# Substitutions in an antibody Fv against Cadherin-23

The target was a cadherin domain of human Cadherin-23: SNASYEAAILENLALGTEIVRVQAYSIDNLNQITYRFNAYTSTQAKALFKIDAITGVITVQGLVDREKGDFYTLTVVADDGGPKVDSTVKVYITVLDENDNSPRF

The starting Fv, with its heavy chain (HC) and light chain (LC) each numbered sequentially: VH: EVQLVQSGAEVKKPGSSVKVSCKASGGTFSDYAISWVRQAPGQGLEWMGGISLFFGTLNYAQKFQGRVTITADESTSTAYMELSSLRSEDTAVYYCARRRPGDRKRSEYSWGQGTLVTVSS VL: NFMLTQPHSVSESPGKTVTISCTRSSGDIRVGLFYWYQQRPGSAPTTVIYRNYYRPSGVPDRFSGSIDSSSNSASLTISGLKTEDEADYYCQSYEFSPQEMVFGGGTKLTVL

In silico complex, binder last:
Amino acid sequence: SNASYEAAILENLALGTEIVRVQAYSIDNLNQITYRFNAYTSTQAKALFKIDAITGVITVQGLVDREKGDFYTLTVVADDGGPKVDSTVKVYITVLDENDNSPRF
Amino acid sequence: EVQLVQSGAEVKKPGSSVKVSCKASGGTFSDYAISWVRQAPGQGLEWMGGISLFFGTLNYAQKFQGRVTITADESTSTAYMELSSLRSEDTAVYYCARRRPGDRKRSEYSWGQGTLVTVSS
Amino acid sequence: NFMLTQPHSVSESPGKTVTISCTRSSGDIRVGLFYWYQQRPGSAPTTVIYRNYYRPSGVPDRFSGSIDSSSNSASLTISGLKTEDEADYYCQSYEFSPQEMVFGGGTKLTVL
Repeated sequence: SNASYEAAILENLALGTEIVRVQAYSIDNLNQITYRFNAYTSTQAKALFKIDAITGVITVQGLVDREKGDFYTLTVVADDGGPKVDSTVKVYITVLDENDNSPRF
Repeated sequence: EVQLVQSGAEVKKPGSSVKVSCKASGGTFSDYAISWVRQAPGQGLEWMGGISLFFGTLNYAQKFQGRVTITADESTSTAYMELSSLRSEDTAVYYCARRRPGDRKRSEYSWGQGTLVTVSS
Repeated sequence: NFMLTQPHSVSESPGKTVTISCTRSSGDIRVGLFYWYQQRPGSAPTTVIYRNYYRPSGVPDRFSGSIDSSSNSASLTISGLKTEDEADYYCQSYEFSPQEMVFGGGTKLTVL
């Protein structure tokens, strides 16, 4: 499938906060689907976001700082253990400043 | 400025289907995500589903799964929402709304004028 | 899935300030972005705030949006109220698992 996912978050989320869940399927799959980020996912993105290999849930694992990056593309591989080429989907994450009335220069 | 023009009001019998169109003028159609939202008389806004040509996604609200079909025709810059097995409680104004998901700084929604669908026996 | 709760109605006098709350029932308010829509009787909704705090062109700067993590809520604030501001106001955010738009129940603003 060529499906993609989008999410949008404010910076400074608590670690472990769920952002989005990826759900893949296989017509012939008798085995558990596992999820991982692939090499096209940047090192910075892998430091900030984690995907659960079983559930496909993406959570925050690093401090999201909009000034260091306001947009991330995660490339997720869904692996069904079969001989077929693994399918991939993209997850787009937009990051905004937290508007808590803090002064800005 | 992008304008969204929806098809005209319809009167339908229970058990039938309705297909509402939403035509955009201006802009590149594939840059947009389109949502369908309805509003029953005196009630609030209720999301039905949406299609994003930019992300290649199609999602339906669980309540409408199996009764709603959302499609798009890039050649005419038109999105469609079809609701089947109509009931009297489906009487509502049906809106389309569009945003540009790739424009992270100015991704505001534009709303169509609404299409009244009346379901009566 | 979460719900967005708004007061059913609010009222205030011309020239004053009103705040309409939108409380998220579960999950972190900072996941997803908030949109605010104004709807006058007989008309389609129009966007007054997008992505938490931004105003589309043509929306007066007396409209502002904010997020409060401690109360898990978003707010629309309208200062310098005018009689033309009398309308229904809806907040909206996103559920990403599954991918859905979520609307608040709406707030009727009366300007007395």

All structures here were predicted, and every binding outcome was computed from those models rather than measured.

1. The first mutant combined HC R104A with LC L33F, N52A and Y54F. In the starting template, HC R104 formed a salt bridge with target D70 and lay against F71 and T94, while LC L33 touched target A8 and L96. LC N52 only grazed target L10 and L96, and LC Y54 had no steady partner. The modelled interaction got much weaker, and the set was dropped. The Fv could not be placed reliably on the target. Losing the arginine's charge and reach may have mattered, but no single substitution could be blamed.

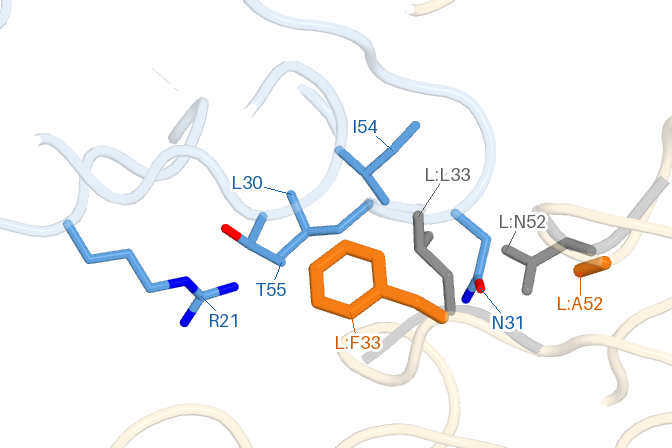
LC L33F and N52A, with the old binder overlaid on the new pose, showing old side chains in gray, new ones in orange and target R21, L30, N31, I54 and T55 in blue. Dashes in these pictures mark polar contacts in a single prediction; some don't hold up in repeat predictions, and the text doesn't count them.

2. LC R51V shortened a CDR-L2 residue that rested on target L96. Predicted binding was essentially unchanged, so the template kept arginine. Valine still reached target L96, while contacts shifted around CDR-H2. This suggested that the position supplied mainly nonpolar contact, with little need for a charge.

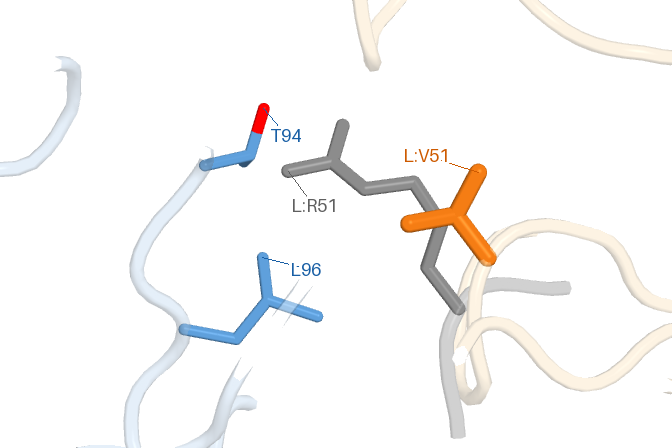
LC R51V beside target T94 and L96.

3. LC Y53F removed the hydroxyl from a CDR-L2 tyrosine that hydrogen-bonded to the backbone of target D97 and touched N99. The substitution was predicted to impair binding and was not kept. No dependable pose emerged. The lost hydrogen bond may have mattered in this particular template, but there were no new contacts to confirm that.

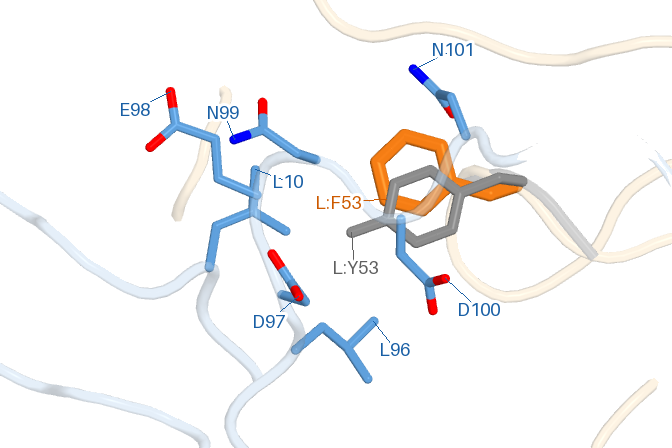
LC Y53F with target L10 and the stretch from L96 to N101.

4. LC F96L replaced a CDR-L3 ring that lay across target E6, A7, A8 and V20. The modelled interaction became far weaker, and phenylalanine stayed. The mutant's placement was too uncertain to read contacts from. Leucine is also hydrophobic, but its shorter, branched shape may have fitted these strands poorly.

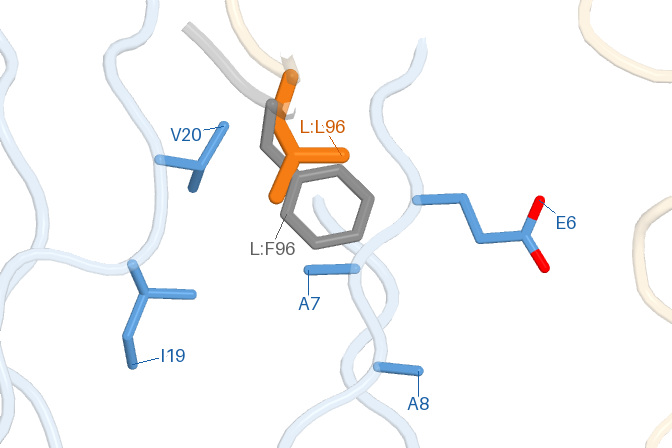
LC F96L among target E6, A7, A8, I19 and V20.

5. LC Y53S put a small polar residue in place of the tyrosine that contacted target D97 and N99. Predicted binding held level, and the template was unchanged. Serine hydrogen-bonded to target D100 and, through its backbone, to target R104, which also gained bonds with LC R55 and G65. These polar contacts plausibly compensated for those of the tyrosine.

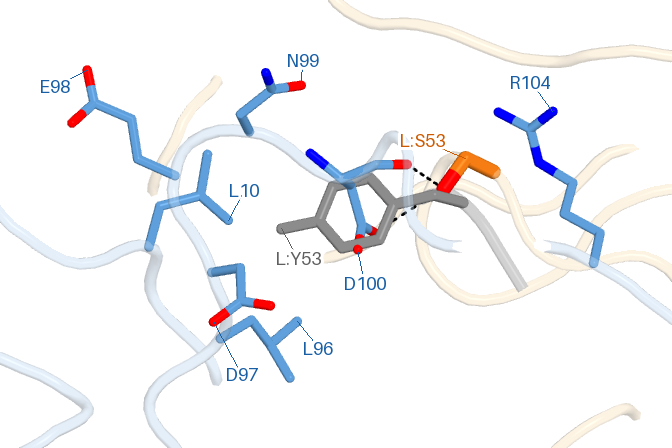
LC Y53S near target D97, N99, D100 and R104.

6. LC N52Y enlarged the CDR-L2 asparagine that scarcely reached target L10 and L96. This was predicted to improve binding, and the mutant became the template. Tyrosine settled against both leucines, although LC L33 lost its contact with target L96. The gain could have come from the added packing or from removing a polar amide beside a hydrophobic patch.

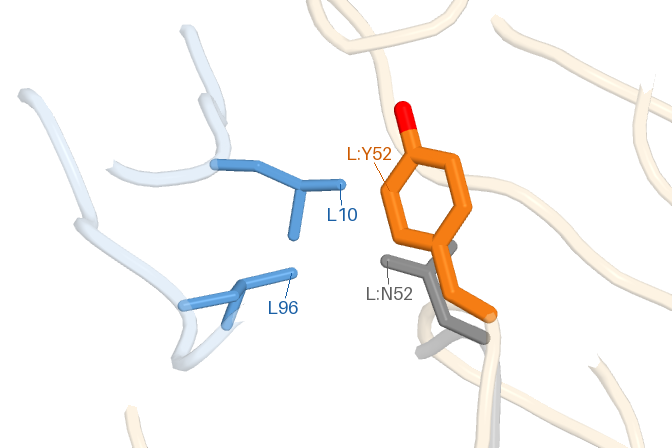
LC N52Y with target L10 and L96.

7. LC Y52A cut the new tyrosine, which covered target L10 and L96, back to a methyl group. The modelled interaction was about as strong as before, and tyrosine was retained. Alanine made no consistent contact, while LC R30 gained contacts with target E11 and N12. Since the ring proved dispensable, the earlier gain may have owed more to losing asparagine than to packing tyrosine.

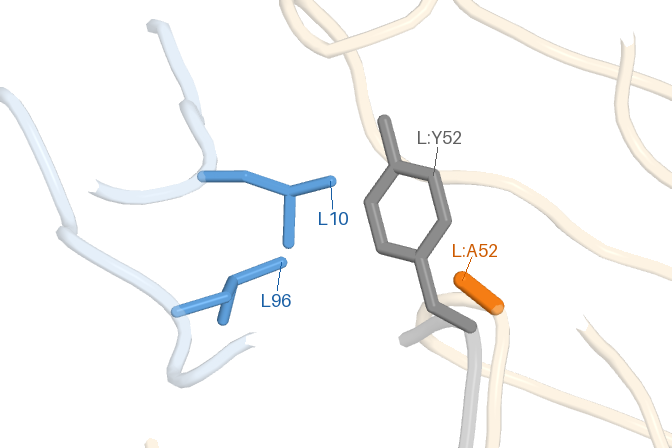
LC Y52A with target L10 and L96.

8. LC F96M exchanged the ring over target E6, A7, A8 and V20 for a flexible side chain. There was little change in predicted binding, and the substitution was not adopted. Methionine held on to target A7 and V20 only, and HC R104 moved off target F71 and T94. An unbranched chain may have adapted where leucine could not, although the two were tested in different templates.

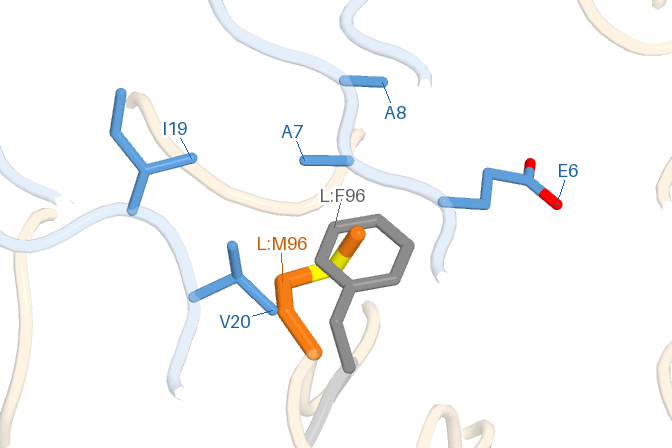
LC F96M among target E6, A7, A8, I19 and V20.

9. LC F96Y added a hydroxyl to the same ring on target E6, A7, A8 and V20. The modelled interaction got neither stronger nor weaker, so phenylalanine remained. Tyrosine touched target E6, A7, I19 and V20 and hydrogen-bonded with the backbones of A8 and R21. The cost of shedding water from the hydroxyl, or contacts lost elsewhere with target F71 and L96, may have offset the new bonds.

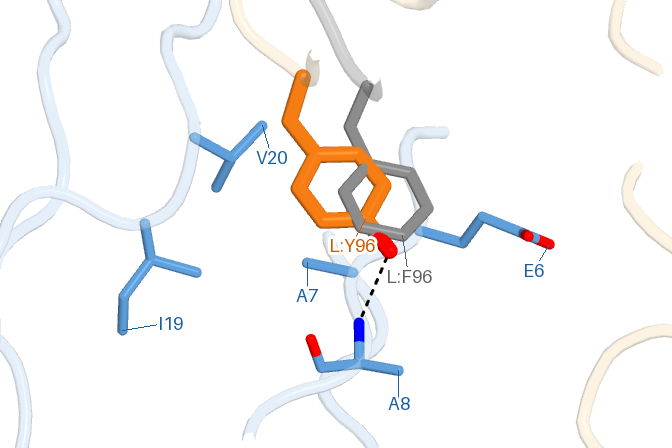
LC F96Y among target E6, A7, A8, I19 and V20.

10. HC F55L changed a CDR-H2 residue that leaned on target E6 and Y92. It was predicted to improve binding greatly and joined LC N52Y in the template. Leucine preserved both contacts, packed against target S4 and formed a backbone-to-backbone hydrogen bond with it. Neighbouring HC F54 also reached target Y92. The smaller side chain probably let the loop sit closer to the target's N-terminal segment.

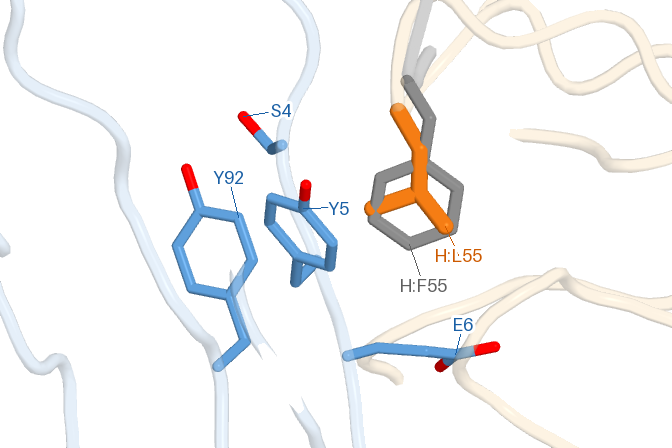
HC F55L beside target S4, Y5, E6 and Y92.

11. This mutant carried HC R104W with LC G32W, Y53S and F96Y. In the template, HC R104 paired with target D70 and touched F71, and LC G32 shared a backbone hydrogen bond with target A8. LC Y53 lay on target E98 and N99, and LC F96 on target E6, A7, A8 and V20. Together the substitutions were predicted to impair binding severely, and all were discarded. HC W104 turned to target E6, A7, A8 and T94, with no salt bridge, and LC W32 lost the backbone bond, merely brushing target A8 and I19. LC S53 touched target N101, LC Y96 kept most of its packing, and CDR-H2 let go of target Y92. The bulky tryptophans were the likelier cause, since the other substitutions had each been tolerated in earlier templates.

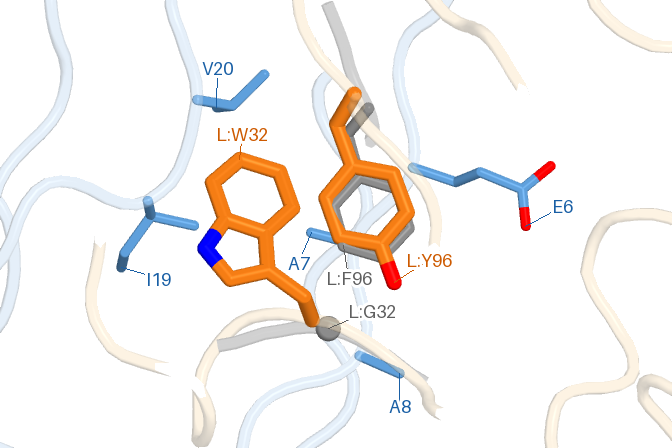
LC F96Y and G32W with target E6, A7, A8, I19 and V20.

12. LC Y53F was tried in the current template, where the tyrosine rested against target E98 and N99. This time predicted binding stayed about the same, and the template stood. Phenylalanine contacted target L10, E98 and N101, while HC R104 lost its salt bridge to target D70. The tyrosine in this template no longer bonded to target D97, which may explain why its hydroxyl was now expendable.

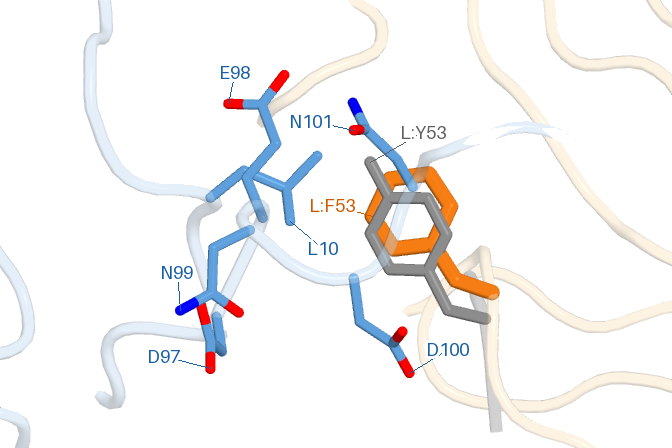
LC Y53F with target L10 and the stretch from D97 to N101.

13. HC T28I, P101V and G102L were combined with LC Y53F. HC T28, in CDR-H1, had no stable contact; in CDR-H3, HC P101 skimmed target E6 and HC G102 bonded to it through the backbone. LC Y53 touched target E98 and N99. The modelled interaction got slightly stronger, and all four entered the template. HC V101 packed against target E6, HC L102 kept the backbone bond and reached target Y92, and LC F53 lay on target L10 and E98. HC I28 still had no partner. Extra nonpolar packing by CDR-H3 was a plausible contributor, but those substitutions were not tested alone.

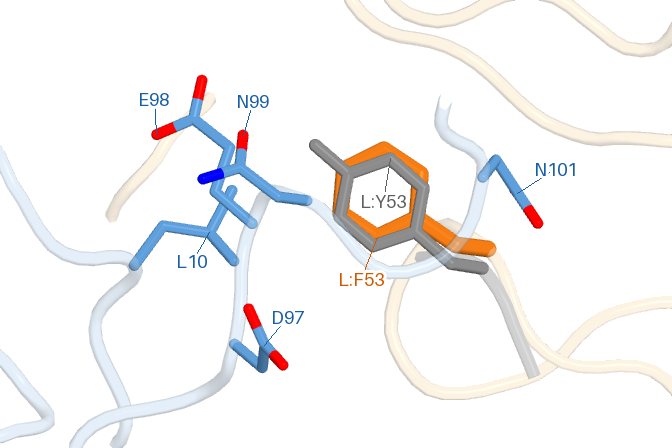
LC Y53F near target L10, D97, E98, N99 and N101.

14. HC L55Q was combined with LC R30Y, G32L and F96L. HC L55, LC R30 and LC G32 made backbone hydrogen bonds with target S4, L10 and A8, respectively. LC R30 also formed a salt bridge with target E98, and LC F96 covered target E6 to A8. The combination was predicted to impair binding sharply, leaving the template as it was. No reliable pose was found. LC F96L had been damaging alone, and removing a charge pair or crowding the glycine site may have added to the loss.

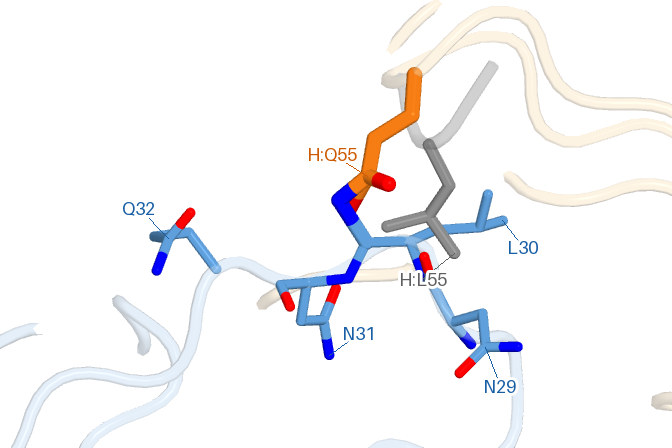
HC L55Q, with the old binder overlaid on the new pose, near target N29, L30, N31 and Q32.

The best design carried HC T28I, F55L, P101V and G102L with LC N52Y and Y53F. Its interface was modelled with confidence, and it was predicted to bind far better than the starting Fv.

Its sequence was: VH: EVQLVQSGAEVKKPGSSVKVSCKASGGIFSDYAISWVRQAPGQGLEWMGGISLFLGTLNYAQKFQGRVTITADESTSTAYMELSSLRSEDTAVYYCARRRVLDRKRSEYSWGQGTLVTVSS VL: NFMLTQPHSVSESPGKTVTISCTRSSGDIRVGLFYWYQQRPGSAPTTVIYRYFYRPSGVPDRFSGSIDSSSNSASLTISGLKTEDEADYYCQSYEFSPQEMVFGGGTKLTVL

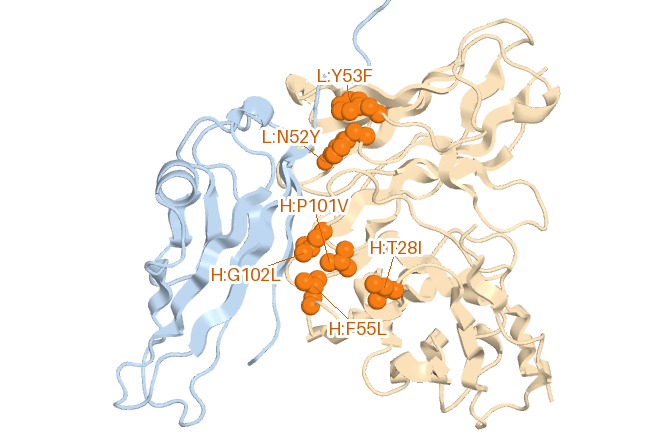
The final complex, with the target in pale blue, the binder in pale orange and side chains that differ from the start as orange spheres.

Overall, the predictions favored a binder that followed the target's N-terminal segment closely, with backbone bonds from HC 55 to target S4, LC G32 to target A8 and LC R30 to target L10. Arginines at HC 99, HC 104 and LC 30 met the acidic target residues E6, D70 and E98, although none was varied alone.

The clearest preference was for leucine over phenylalanine at HC 55. Aliphatic residues at HC 101 and 102 may have added a little around target E6 and Y92. LC 52, facing target L10 and L96, favored tyrosine over asparagine, with alanine about as good as tyrosine. LC 96 accepted phenylalanine, tyrosine or methionine, LC 51 tolerated valine, and the response at LC 53 depended on the template. The predictions argued against leucine at LC 96 and, on the weaker evidence of combined substitutions, against bulk at LC 32 or giving up the arginines at HC 104 and LC 30.